Client: The target is an (S)-ureidoglycine aminohydrolase cupin domain-containing protein: MNSTTQPSLPTLTDFLGRPAPSHDNPRPDRLVKGNPDRTTWTHYSATQGDFDCGIWACEPGAWRIAFPAGKEEFFHVISGRLRITSLAGEAREFGPGDACVIPAGFEGVFEVLEPVRKHFVVIDRNAS

The starting design is a 74-residue minibinder: DEELEEKAFELYRELQNELVKSGGTWEEFIKMLEKMVEEAKENGEDEELAEIVLEIAEYYDVDGSPFIYRRKKR

Modelled complex:
Amino acid sequence: MNSTTQPSLPTLTDFLGRPAPSHDNPRPDRLVKGNPDRTTWTHYSATQGDFDCGIWACEPGAWRIAFPAGKEEFFHVISGRLRITSLAGEAREFGPGDACVIPAGFEGVFEVLEPVRKHFVVIDRNAS
Amino acid sequence: DEELEEKAFELYRELQNELVKSGGTWEEFIKMLEKMVEEAKENGEDEELAEIVLEIAEYYDVDGSPFIYRRKKR
């Protein structure tokens, strides 16, 4: 006997609570300064794996980043201060209320100057 | 399997800490993990654990501001 059900409708995801955090550190061979602890609260992940968002925190330190062609990030700083320096040497600082897009293909150094918290959205066009 | 993924992350972090202490390269680390997967397949033990550890390391190959691991579909 087959049971027929309607698919559930999509629902909103808010950030009122906190999902279980994950903890890590930068890839060791990319470290520039220190070995900062990072914490990620992923509030939403698309089933396709191409869209993730949440809240991220990081202690002071610096490491090299290199975004592949299909990956981009938007972030909005909640607290603290960070600096991103491009390969060309241009440095940009971001503090509370500031937003930034790290585009696909970007390479540079990500530095946390004061313990930072940020909202983030990451897309990955090459996610399967 | 949530428990297996937690175990894999614990093992990954231990191995990553050893890489930091040894001063080895990321390329050498990846080759070691690939060998660990190969050996697990030959022994028939801990195959999935070893595969997850390597997969975690592959996500770190793209090291952006947040690290977000997602087990690939089979």

How does it sit?

Consultant: It has no reliable placement, so its contacts are unknown. Every structure and outcome we discuss is computed, not measured. Residues are the binder's unless we call them the target's.

Client: Would Trp26 to Gln in helix 2, with Arg70 to Thr in a loop, hurt binding?

Consultant: Yes, that's predicted to hurt. With no settled pose, contacts can't explain why.

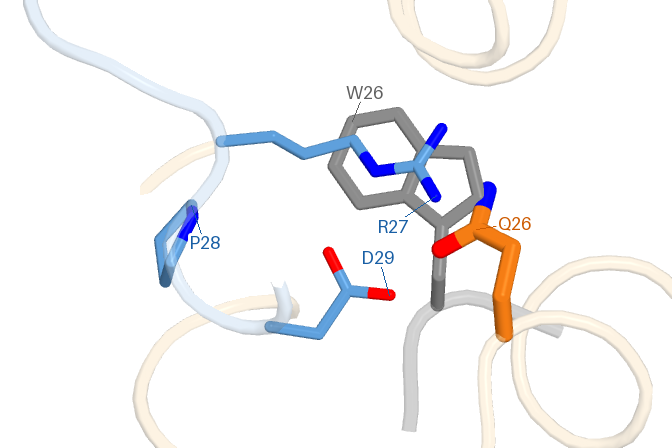
Trp26 to Gln near target Arg27, Pro28 and Asp29, with the old side chain gray, the new orange and the target blue. Each close-up shows one of several predicted models, with close polar atoms joined by dashes; the text follows the consensus of the predictions, so the two can differ.

Client: What's the predicted effect of Arg13 to Pro in helix 1, with Tyr60 to Phe in a loop?

Consultant: Negative. Proline may disrupt the helix, though neither mutation is tested alone.

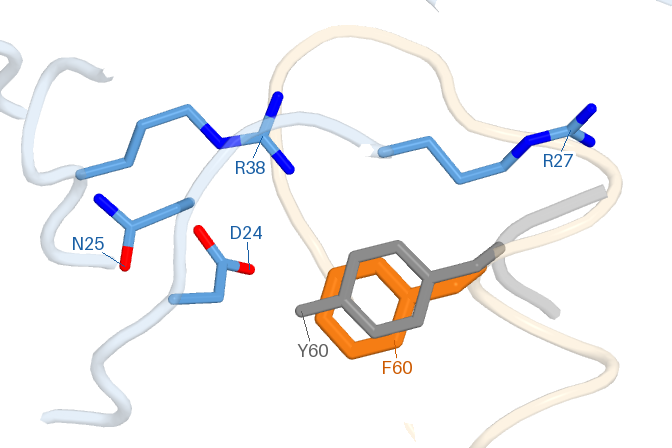
Tyr60 to Phe near target Asp24 and Arg27.

Client: Does Ile52 to Leu in helix 3, with Asp63 to Ser in a loop, give the target a stronger partner?

Consultant: No, a predicted equivalent, still without a clear placement. The starting design stays.

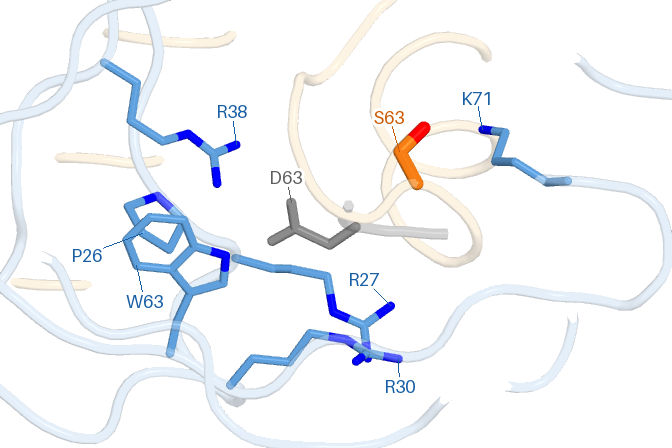
Asp63 to Ser near target Arg30 and Lys71.

Client: Is Trp26 to His, with the loop mutation Pro66 to Lys, expected to increase affinity?

Consultant: No, a decrease is expected, with no dependable contacts to explain it.

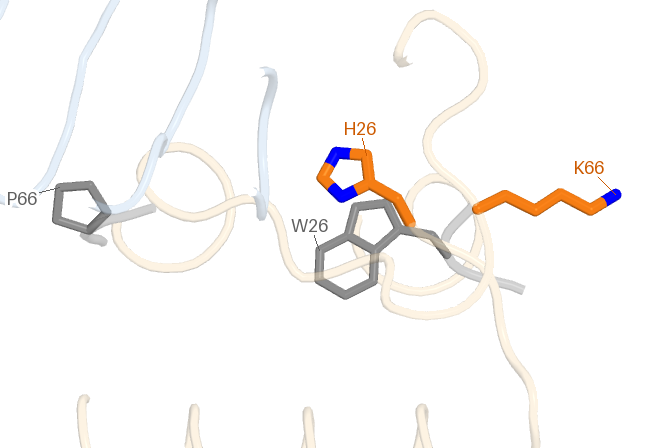
Trp26 to His and Pro66 to Lys, with the old binder overlaid on the new pose.

Client: Does binding get worse or better with Arg13 to His and Trp26 to Gln?

Consultant: Worse, the prediction says. Both candidates with Gln26 lose ground, but each carries another mutation.

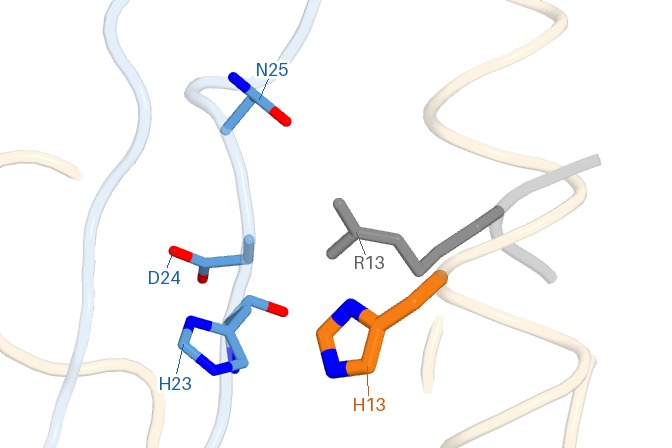
Arg13 to His near target His23, Asp24 and Asn25.

Client: Is binding lower or higher after the loop mutations Asp61 to Phe and Phe67 to Tyr?

Consultant: Lower, as modelled. Adding aromatic surface here produces no definite pose.

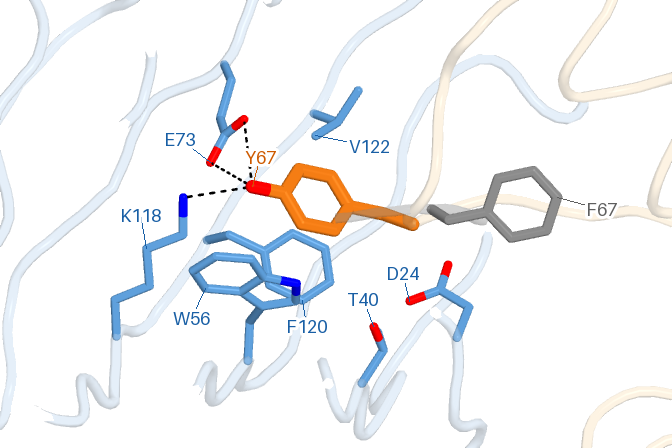
Phe67 to Tyr near target Trp56 and Phe120.

Client: Would Ser65 to Val and Pro66 to Trp, in that loop, hurt?

Consultant: No, no real effect is predicted. The more hydrophobic loop leaves the placement uncertain.

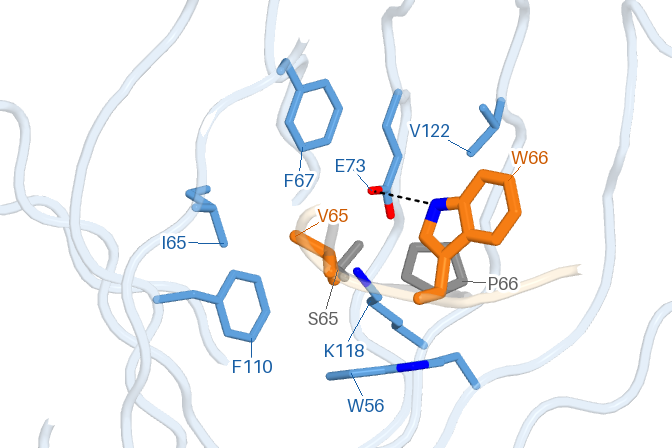
Ser65 to Val and Pro66 to Trp near target Trp56 and Phe110.

Client: What about Asp61 to Leu with Pro66 to Asp?

Consultant: Neutral, by prediction. Moving the negative charge along the loop settles no pose, and the start remains the best design so far.

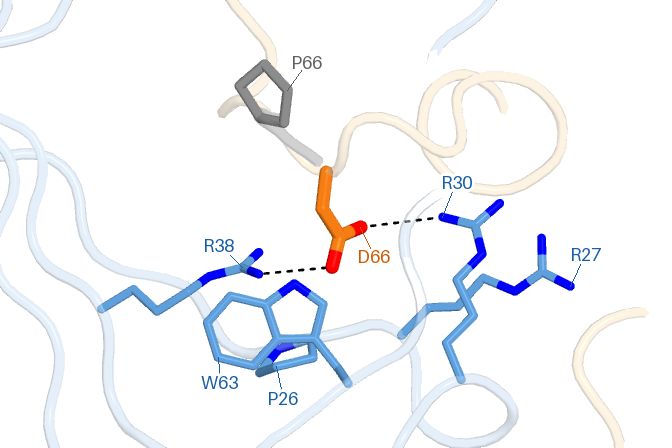
Pro66 to Asp, overlaid on the new pose near target Arg27 and Arg30.

Client: Does Asn17 to His in helix 1, with Trp26 to Tyr, make a stronger partner?

Consultant: Yes, a stronger one is predicted, and both mutations carry forward. The binder now has a defined pose: His17 rests against and hydrogen-bonds to target Asn25, while Tyr26 lies on target Arg27, Pro28 and Asp29. Two helices holding one stretch of target may fix the orientation, though neither mutation can take sole credit.

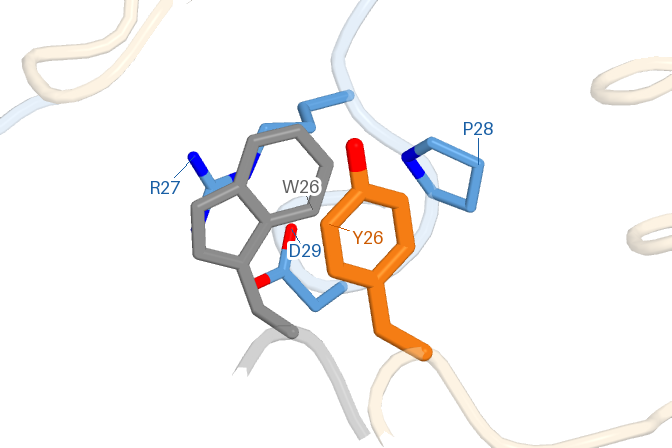
Trp26 to Tyr near target Arg27, Pro28 and Asp29.

Client: In that design, Asp61 forms a salt bridge with target Arg38 and hydrogen bonds with target Arg27 and Arg30. Is Asp61 to Ile, with Tyr26 to Lys, expected to increase affinity?

Consultant: No, a large decrease is expected, and the pose becomes uncertain. This arginine-rich patch probably disfavors losing an acid, gaining a lysine, or both.

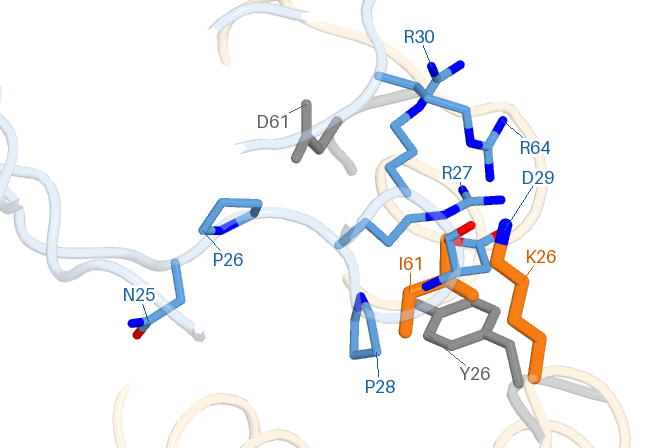
Asp61 to Ile and Tyr26 to Lys, overlaid on the earlier pose near target Arg27 and Arg30.

Client: Asp63 pairs with target Lys71 and contacts target Ala66 and Pro68, while His17 holds target Asn25. Is binding worse or better with His17 to Asn and Asp63 to Ser?

Consultant: Worse is the prediction, with no reliable pose. Losing the histidine's contact or the salt bridge could each explain it.

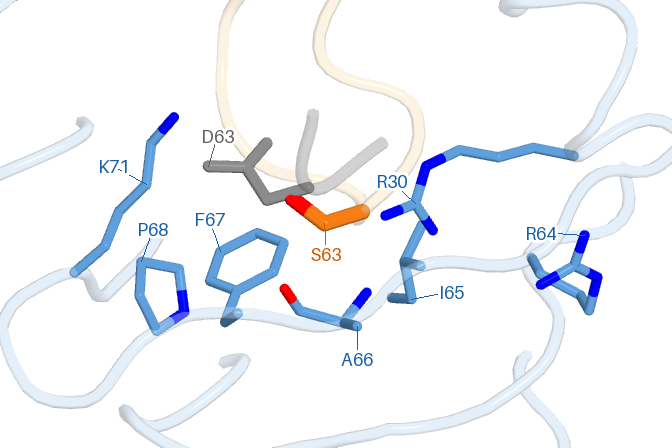
Asp63 to Ser, overlaid on the earlier pose near target Pro68 and Lys71.

Client: Tyr60 touches and hydrogen-bonds to target Asp24, and the loop backbone at Val62 bonds to target Arg30. Is binding lower or higher after Tyr60 to Met and Val62 to Glu?

Consultant: Higher, as computed, making this the best design so far. Met60 lies against target Asp24 and Arg27, while Glu62 only grazes target Ala66, Phe67 and Pro68. Helix 1 shifts its contacts, with Phe9 reaching target Ser22 and Tyr12 reaching target Asp24, and Asp63 lets go of target Ala66 and Pro68. Flexible methionine may fit better, or the added acid may suit the nearby positive charges.

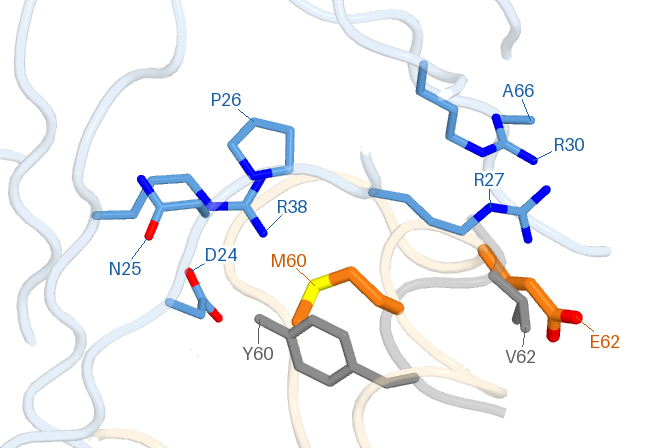
Tyr60 to Met and Val62 to Glu near target Asp24, Arg27 and Arg30.

Client: Tyr26 now rests on target Arg27 and Asp29, and Glu62 makes little contact. Would Tyr26 to Trp with Glu62 to Asp hurt?

Consultant: No, no real effect is expected, and neither is kept. Trp26 covers target Arg27 and Pro28, and Asp62 meets target Arg27 and Arg30, but His17 loses its hydrogen bond to target Asn25. Gains and losses may cancel.

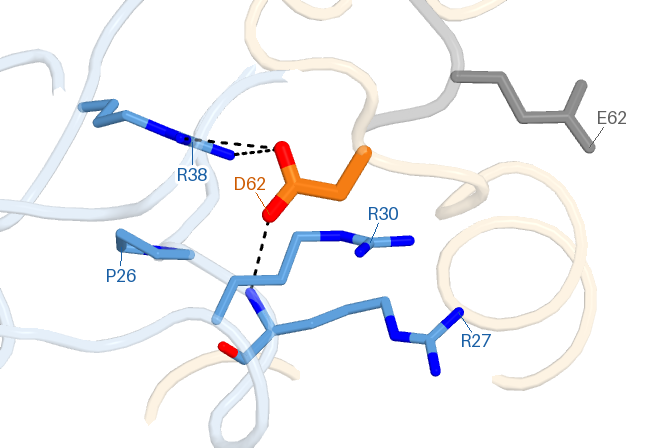
Glu62 to Asp, overlaid on the new pose near target Arg27 and Arg30.

Client: Met60 sits on target Asp24 and Arg27. In brief, what's the predicted effect of Met60 to Tyr with Tyr26 to Trp?

Consultant: Strongly negative, with the pose no longer defined. Each residue appears separately in a well-placed candidate, so context probably matters. Two bulkier side chains may crowd target Arg27, or Tyr60 may suit Glu62 poorly.

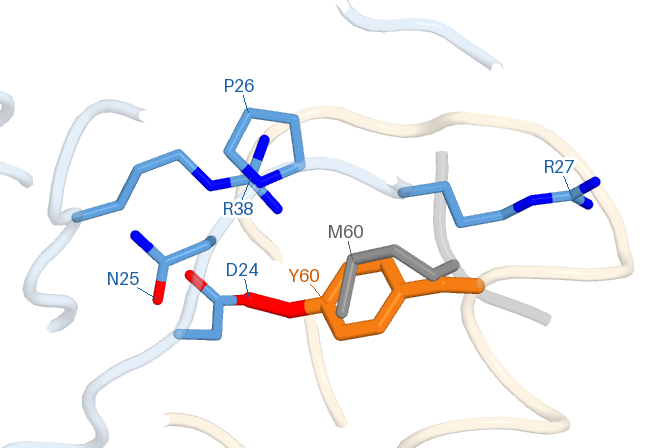
Met60 to Tyr near target Asp24 and Arg27.

Client: Tyr12, in helix 1, touches target Asp24 and bonds to target Asn25's backbone. Arg70 bonds to target Gly49 and pairs with target Asp52. Does Tyr12 to Trp with Arg70 to Met make a stronger partner?

Consultant: No, an equivalent one in the model, so it isn't kept. Trp12 leans on target Asp24 and Asn25, while Met70 finds no lasting contact and Phe9 loses its packing. New interactions, including a salt bridge from Arg13 to target Asp37, may compensate.

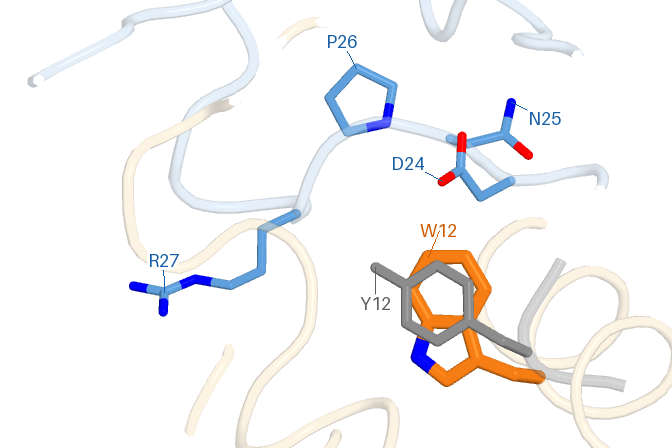
Tyr12 to Trp near target Asp24 and Asn25.

Client: Tyr26 still covers target Arg27 and Asp29, and Asp61 engages target Arg27, Arg30 and Arg38. Is Tyr26 to Thr with Asp61 to Glu expected to increase affinity?

Consultant: No, a large decrease is expected. Thr26 hydrogen-bonds to target Asp29, but Glu61 only brushes target Arg27 and Arg30, without the salt bridge. Keeping the charge seems insufficient: aspartate's shorter reach, the aromatic ring, or both may matter.

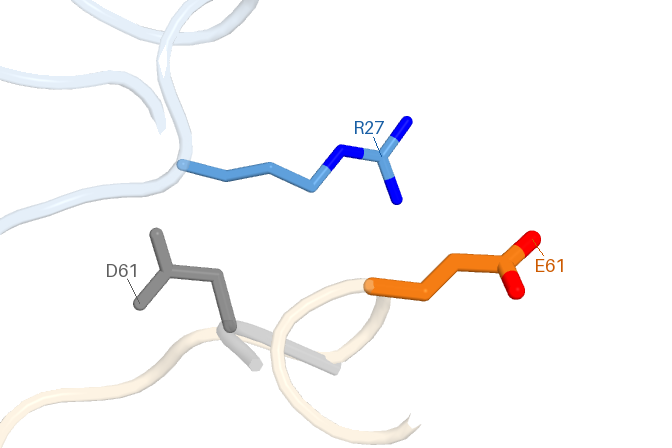
Asp61 to Glu, overlaid on the new pose near target Arg27.

Client: Phe9, in helix 1, lies on target Ser22, His23 and Asp24. Ser65 touches target Trp56 and Phe110 and hydrogen-bonds to target Lys118. Is binding worse or better with Phe9 to Met and Ser65 to Gly?

Consultant: Far better, by prediction, and both are kept. Met9 only skims the same three residues, and Gly65 hardly reaches target Phe67 and Glu73, so their own contacts don't explain it. Elsewhere, Arg13 gains a salt bridge with target Asp37 and Glu58's backbone bonds to target Arg27, although some helix 1 contacts go. Less bulk and a more flexible loop may let neighbors settle.

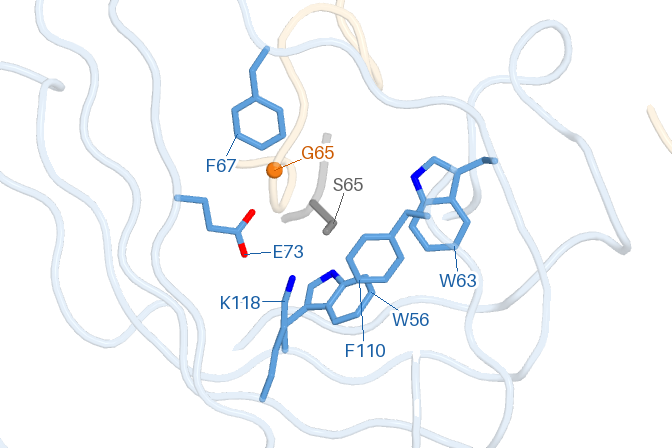
Ser65 to Gly near target Trp56, Phe67 and Glu73.

Client: Which design is best overall?

Consultant: That one, predicted to bind far better than the start. It carries Met9, His17, Tyr26, Met60, Glu62 and Gly65: DEELEEKAMELYRELQHELVKSGGTYEEFIKMLEKMVEEAKENGEDEELAEIVLEIAEYMDEDGGPFIYRRKKR

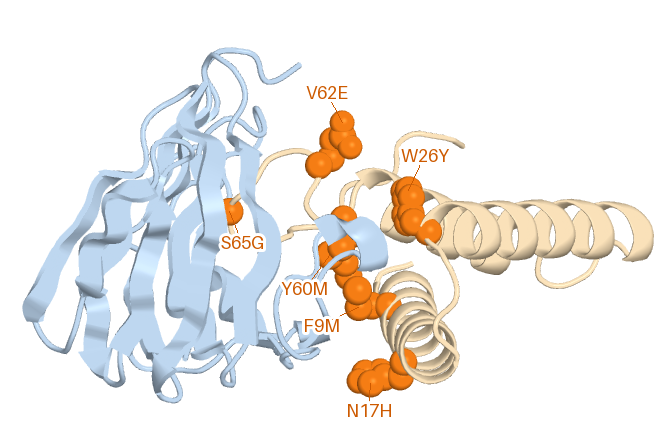
The final complex, with the target pale blue, the binder pale orange and side chains that differ from the start as orange spheres.

Client: What does this target want from a binder?

Consultant: The predictions favor an acidic loop against the target's arginines, with Asp61 pairing with target Arg38, Glu62 with target Arg27, and flexible Met60 alongside. Further along, Gly64's backbone bonds to target Ala66 and Lys71, Pro66 supplies nonpolar packing against target Trp56 and Phe120, and Ile68 meets target Thr42. Arg70 pairs with target Asp52 but appears replaceable.

On helix 1, they favor hydrogen-bonding side chains: Tyr12, Arg13 and Gln16 gather around target Asn25, with Arg13 also pairing with target Asp37. Hydrophobic Leu19 and Phe29 cover target Pro28, and an aromatic residue at position 26 lies against target Arg27. Methionine at 9 and glycine at 65 are favored together, despite making little contact.

They disfavor replacing Asp61 together with the ring at 26, removing His17 and Asp63 together, and combining Trp26 with Tyr60. Because every candidate changes two residues, these warnings apply most firmly to the pairs.